# A helical minibinder against a RelE/ParE family toxin

The binder covered a patch of strands and loops on a type II toxin-antitoxin system RelE/ParE family toxin from Pseudomonadota, where hydrophobic side chains lay among charged ones. All structures and outcomes here were computed, and none was tested experimentally.

Target sequence: MIRSFGDAWTKRLFDDEVVKRFQGIARPAKRKLEGLNAAHRLNDLAVPPSNRLERLQGRLKDFHSIRVNGQWRIIFRWIEGEPHEVQLLDHHR

Starting binder, 63 residues: QPVRVPTPTSPDEYLRIIRRLYRELVEARRSGASPEVIRRIRAQIEELRRRFGPKYLREAFNQ

A model of the two together, with the target as the first chain:
């Protein structure tokens, strides 16, 4: 079960509010957040393979990520079997 | 009531502080600390994340 969000916008999206900045990806992002909320083990998130579950490196080494699409990611900490600090982010170069 | 938290001045400082707090939370739970102690550490994490997390996580992610 998701224990906390990294920003208010991701929380509002999860609560089925309309969030302007997520226009265009709200449905697929919500579906991924539901999967994250339902996961019992980190490896549950390796399915579907399109999640491309990975542990981040460097300064974000405590985080994992799953993909919503080629541009958007959900990052989160996995602490005591639960996701924390969940945040939907667009990837910039 | 606002919980006192350090004010980070960079993404790295935010990440260092919040990582320490999460470690303290896990240790407190494993050691059977009182509910009051657990709530206090959680409140510190939540206040720090609420105030600084959105900016610093985005900044760190997009580097």
């Amino acid at each position: 079960m998701i224990r906390s969000f990294g920003d208010a916008w991701t929380k509002r999206l999860f609560d089925d509010e309309v969030v302007k900045r997520f226009q265009g990806i709200a449905r697929p992002a919500k579906r991924k957040l539901e999967g994250l909320n339902a996961a019992h083990r980190l490896n549950d998130l390796a399915v579907p393979p399109s999640n491309r579950l990975e542990r981040l490196q460097g300064r974000l080494k405590d985080f994992h990520s799953i993909r919503v699409n080629g541009q958007w990611r959900i990052i989160f900490r996995w602490i005591e079997g639960e996701p924390h600090e969940v945040q939907l982010l667009d990837h910039h170069r | 009531q606002p919980v006192r938290v350090p004010t980070p001045t960079s993404p790295d400082e935010y990440l260092r502080i919040i990582r320490r707090l999460y470690r303290e939370l896990v240790e407190a739970r494993r050691s059977g600390a009182s509910p009051e102690v657990i709530r206090r550490i959680r409140a510190q994490i939540e206040e720090l994340r609420r105030r600084f997390g959105p900016k610093y996580l985005r900044e760190a992610f997009n580097q």

The binder's first helix ran from target Arg59 past Arg77 to Glu80, while its second lay over Gly6, Glu85, Gln87 and Leu89. Every swap was made in the binder, on the best design so far, and judged against that design.

## Contacts along both helices

The first step, R58L, replaced an arginine that rested on target Leu89 near the like-charged Arg21. The predicted grip stayed as it was. Leucine only grazed Leu89, so any relief from repulsion may have been offset by poorer packing.

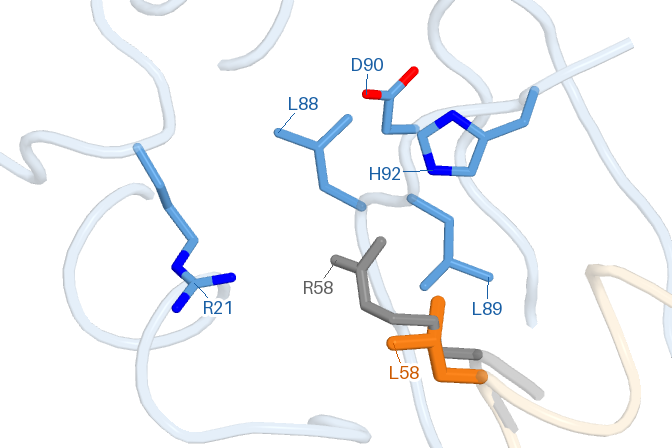
R58L near target Arg21 and Leu89, with the old side chain gray, the new one orange and target residues blue. Dashes in these pictures mark polar contacts in a single prediction; the description keeps to bonds found in a majority of the models.

D12M+Y22E+A60Q changed an aspartate paired with target Arg59, a tyrosine lying on Arg77 and Ile79, and an alanine against Arg59 and Leu60. Predicted affinity fell sharply. The variant could not be placed reliably, and no single swap could be blamed.

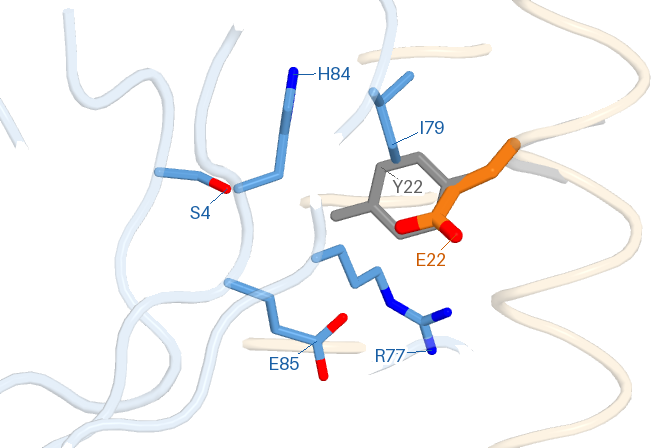
Y22E overlaid on the earlier pose, near target Arg77 and Ile79.

## The second helix and the target's strands

P54G removed a proline that leaned on target Asp7. The modelled outcome was a large gain, and this became the best design so far. The Gly54 backbone hydrogen-bonded to the target's Gly6 backbone and to Gln87, and binder Arg49 reached target Ser4. Proline lacks an amide hydrogen, so removing its ring probably freed the main chain to pair with the target.

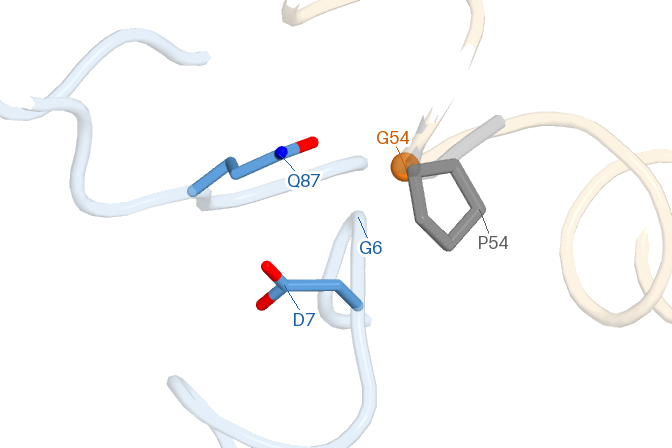
P54G with target Gly6, Asp7 and Gln87.

F61W enlarged a ring seated among target Leu60, Arg73, Ile75, Leu89 and His91. Predicted binding got much worse. The tryptophan left that pocket and merely brushed target Arg3, suggesting that the binder had shifted and could not seat the larger ring in this sequence context.

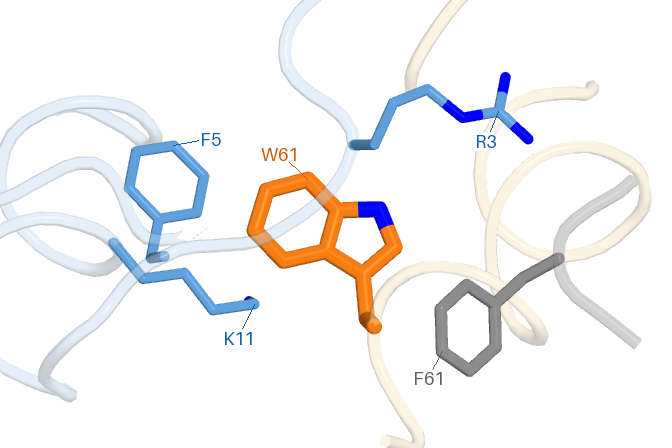
F61W near target Arg3, Phe5 and Lys11, with the old binder overlaid on the new pose.

R49I+G53S+F61W combined that swap with changes to an arginine touching target Ser4, Phe5 and Glu85, and a glycine skimming Gly6 and Gln87. The prediction was favorable, and all three were carried forward. Ile49 packed on target Glu85, while Ser53 hydrogen-bonded to Glu85 and the Gly6 backbone. Trp61 now sat among target Leu56, Leu60, Arg73, Ile75 and Leu89, bonding to the Asp90 backbone. Since tryptophan alone had hurt, one or both companions probably supported a pose that accommodated it.

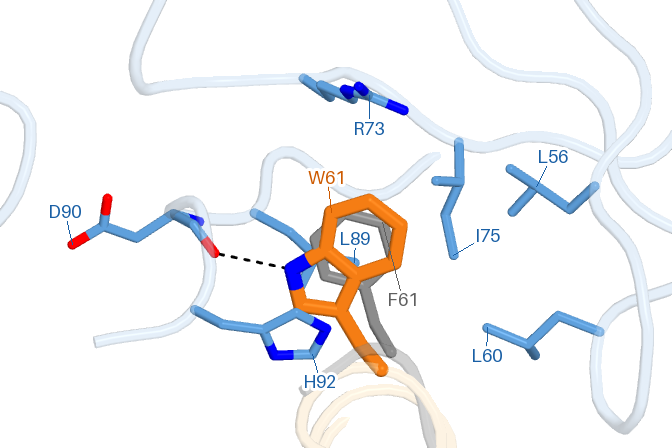
F61W among target Leu56, Leu60, Arg73, Ile75, Leu89 and Asp90.

## The first helix beside Arg59 and Arg77

P11H replaced a proline resting on target Arg59. The modelled complex remained about as stable, so the swap was not kept. Histidine hydrogen-bonded to the same arginine, apparently an even trade.

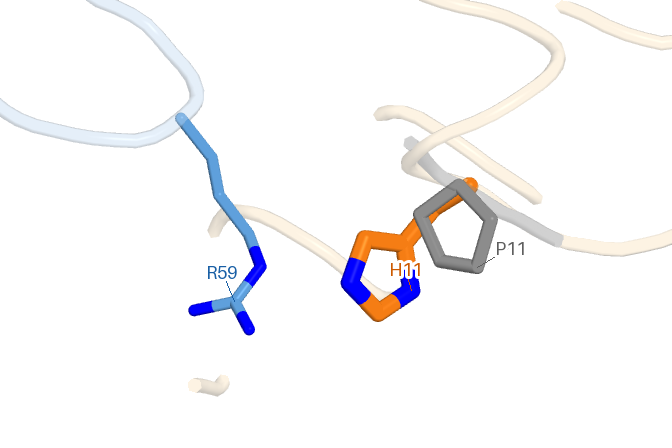
P11H beside target Arg59.

I18V trimmed a side chain that scarcely reached target Arg77 and Glu85. The computed grip was essentially unchanged. Valine packed on Arg77, and binder Tyr22 gained a hydrogen bond to target His84, but these contacts brought no evident benefit, and Ile18 stayed.

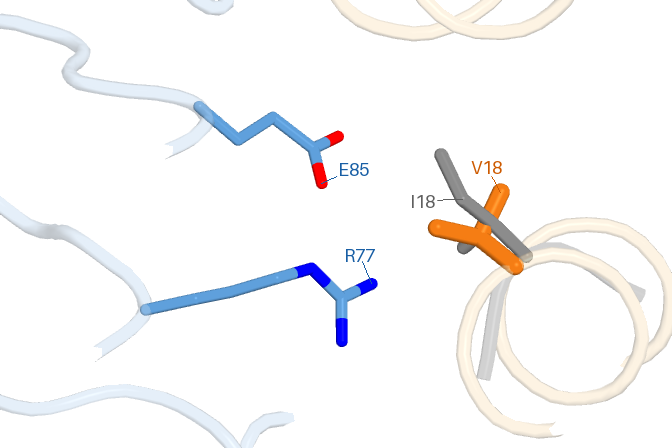
I18V with target Arg77 and Glu85.

## Around Glu85 and the neighboring loops

L57V shortened a leucine lying on target Phe63, Glu85 and Gln87. Predicted affinity held steady, and leucine was retained. Valine gave up Glu85 but kept Phe63 and Gln87, which seemed to be enough.

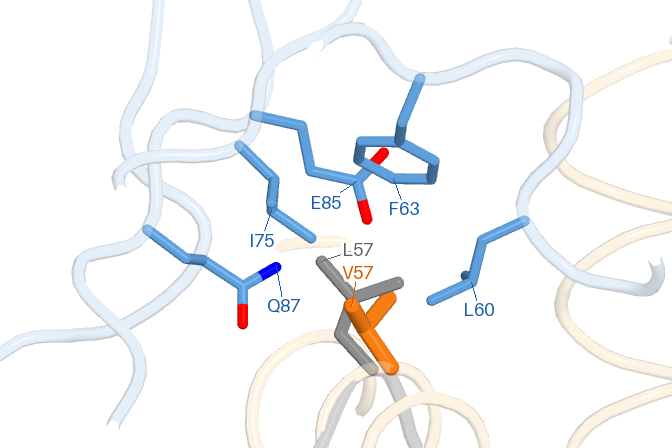
L57V with target Phe63, Glu85 and Gln87.

P11A+S53M+R58K altered the proline on target Arg59, the serine bonded to Gly6 and Glu85, and an arginine that by now paired with Asp7. The computed result was a heavy loss. Ala11 hardly reached Arg59, Lys58 found no steady partner, and Met53 packed without serine's hydrogen bonds. Binder Gly54 also lost its backbone bond to target Gly6. Methionine may have disrupted this close polar fit, though it was not tested alone.

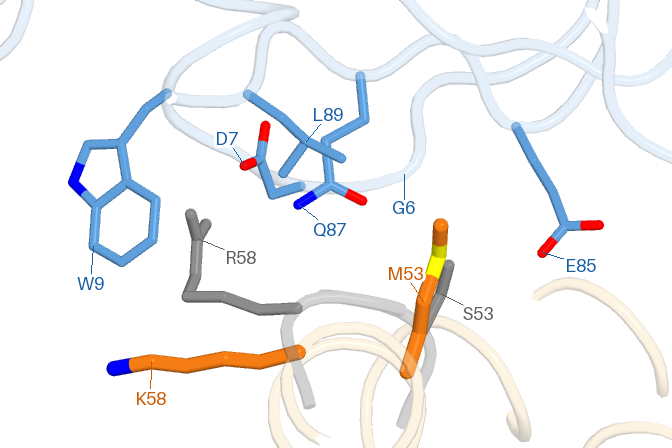
S53M and R58K near target Gly6, Asp7, Glu85 and Leu89.

Y22H+S53R+N62S changed the same serine, the tyrosine on target Arg77, Ile79 and His84, and an asparagine grazing His92. Binding was predicted to get far worse. No dependable pose emerged, so I could only suspect the smaller ring at 22 or the bulk at 53.

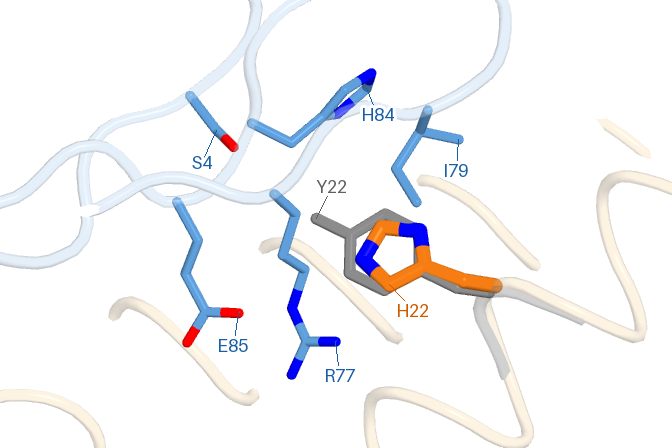
Y22H overlaid on the earlier pose, near target Arg77, Ile79 and His84.

P11L+L15N+I18L changed the proline on target Arg59, a leucine on Arg59 and Leu60, and the isoleucine near Arg77 and Glu85. The prediction was strongly unfavorable. The new leucines made much the same contacts as their predecessors, but Asn15 turned to target Arg77, and binder Asp12 lost its salt bridge to Arg59. Losing the hydrophobic cover on Leu60 was a plausible cause.

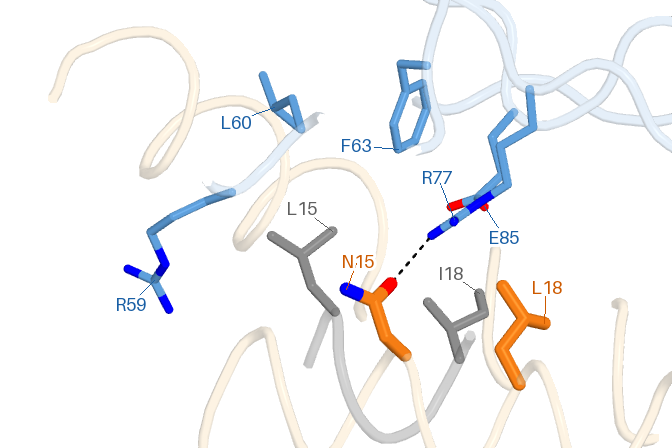
L15N and I18L with target Arg59, Leu60, Arg77 and Glu85.

L57A cut back the leucine on target Phe63, Glu85 and Gln87. The modelled complex weakened drastically, leaving no trustworthy pose. Since valine had been tolerated, this site probably needed more hydrophobic bulk than a methyl group.

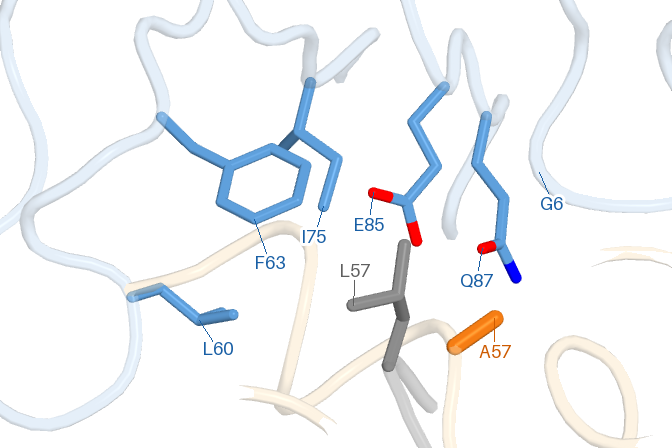
L57A overlaid on the earlier pose, near target Phe63, Glu85 and Gln87.

Y22E, now alone, replaced the ring lying across target Arg77, Ile79 and His84. The predicted grip loosened. Glutamate formed a salt bridge with Arg77 and still touched Ile79, but no longer packed on His84, and binder Val26 came off target Glu80. An exposed ion pair was apparently a poor substitute for broad aromatic packing.

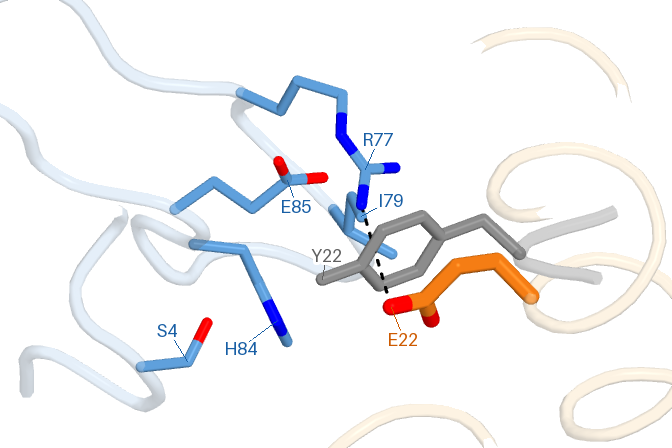
Y22E with target Arg77, Ile79 and His84.

I49V shortened the isoleucine on target Glu85. Computed affinity stayed level, and the swap was not adopted. Valine kept that contact. Binder Ser53 lost its bond to the target's Gly6 backbone, suggesting that this bond was dispensable by itself.

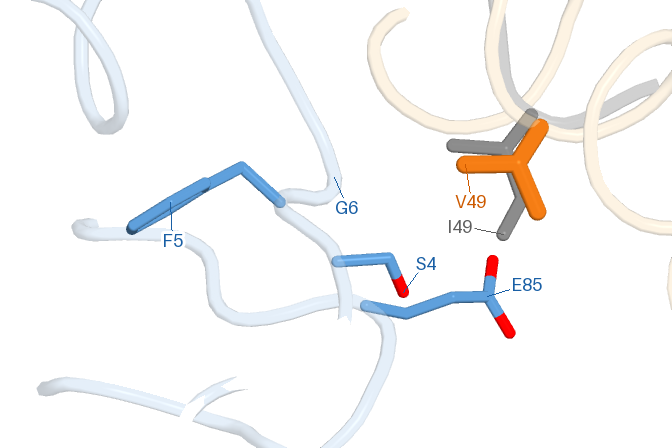
I49V near target Ser4, Gly6 and Glu85.

## The margins of the interface

P11W+L15D+Y22S replaced the proline on target Arg59, the leucine on Arg59 and Leu60, and the tyrosine on Arg77, Ile79 and His84. The predicted outcome was a loss. Trp11 spread over target Arg59, Leu60 and Phe63, Asp15 paired with Arg77 but approached the like-charged Asp62, and Ser22 kept only Ile79. The binder's backbone bond to target Gly6 and salt bridge to Asp62 also broke. The tryptophan's added packing seemingly could not cover these losses.

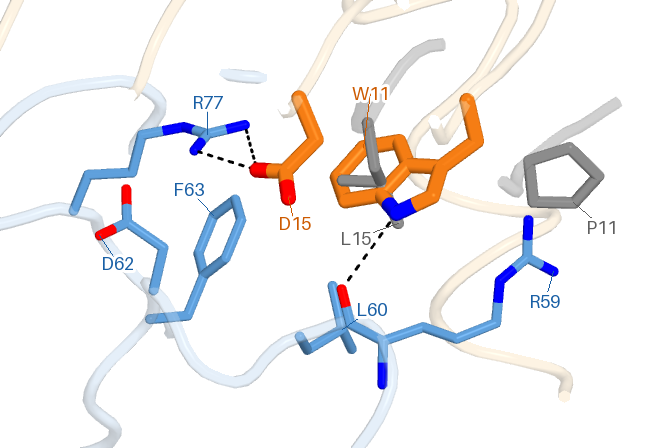
L15D and P11W with target Arg59, Leu60, Asp62, Phe63 and Arg77.

R29H+G54Y+Q63D changed an arginine paired with target Glu80, the glycine bonded to Gly6, and a glutamine just reaching Arg59. Predicted binding stayed where it was, and none was kept. His29 hydrogen-bonded to target Glu80, Asp63 paired with Arg59, and binder Arg58 lost Asp7. Tyr54 preserved the backbone bond while packing on target Asp7 and Trp9 and bonding to Arg21. The earlier gain thus probably owed more to a free backbone amide than to glycine's small size.

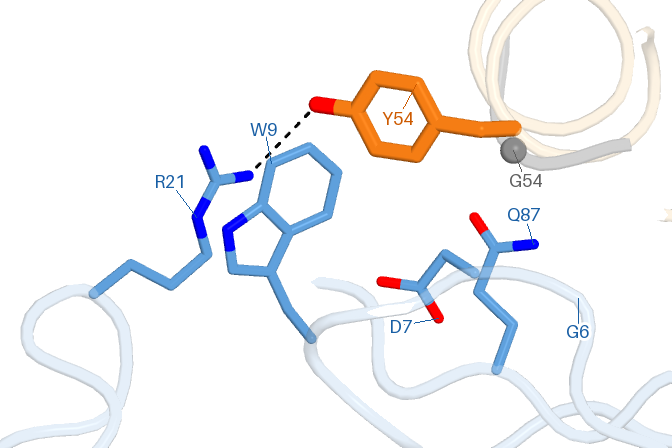
G54Y with target Gly6, Asp7, Trp9 and Arg21.

Y14N+G54T+Q63D changed the same glycine and glutamine, plus a tyrosine hydrogen-bonded to target Glu85. The computed effect was severely unfavorable, with no convincing pose. Asp63 had just been tolerated, which pointed toward the lost tyrosine or the β-branched threonine without separating them.

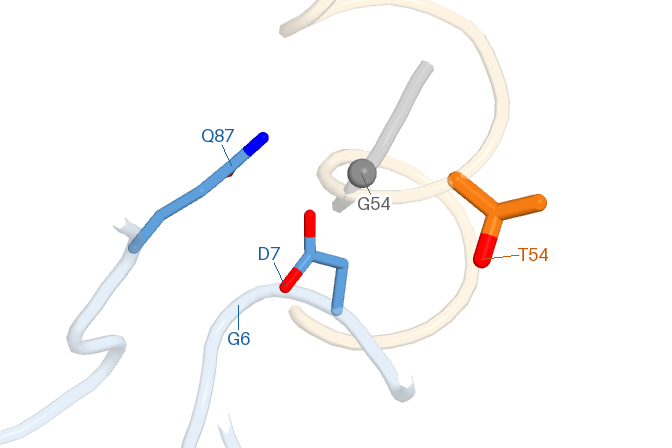
G54T overlaid on the earlier pose, near target Gly6, Asp7 and Gln87.

R58M replaced the arginine that paired with target Asp7, touched Leu89 and lay near Arg21. The modelled complex held about as well as before. Methionine only skimmed Gln87 and Leu89. As with leucine earlier, the charge seemed expendable, perhaps because its attractions and repulsions roughly balanced.

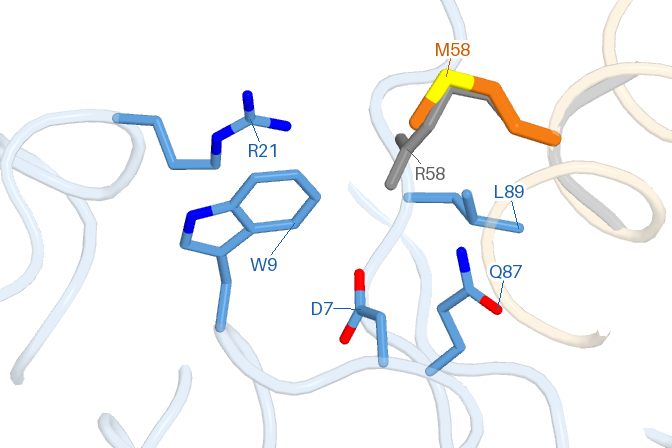
R58M near target Asp7, Arg21, Gln87 and Leu89.

## What this surface asks of a binder

The best design overall carried R49I+G53S+P54G+F61W. It had a confidently modelled interface and was predicted to bind far better than the start.

Final binder: QPVRVPTPTSPDEYLRIIRRLYRELVEARRSGASPEVIRRIRAQIEELIRRFSGKYLREAWNQ

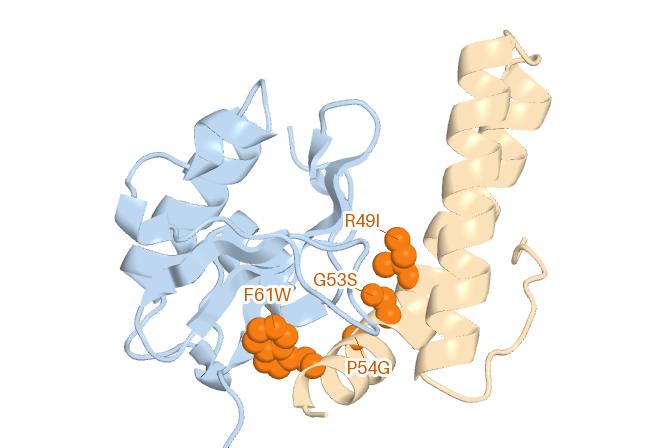
The final complex, with the target pale blue, the binder pale orange and side chains that differ from the start as orange spheres.

The predictions favored a backbone at binder position 54 free to bond with target Gly6, leucine or valine at 57 against Phe63, and tyrosine at 22 across Arg77 and Ile79. The pocket lined by target Leu60, Ile75 and Leu89 suited an aromatic at binder position 61, with tryptophan favored only alongside Ser53 and a branched hydrophobic residue at 49. Binder positions 11, 18 and 58 tolerated some substitution.

They argued against proline at 54, alanine at 57 and glutamate at 22. Less certainly, since these swaps came in groups, they favored keeping binder Tyr14 and Leu15 and avoiding long side chains at 53. New salt bridges did not make up for lost packing in these models.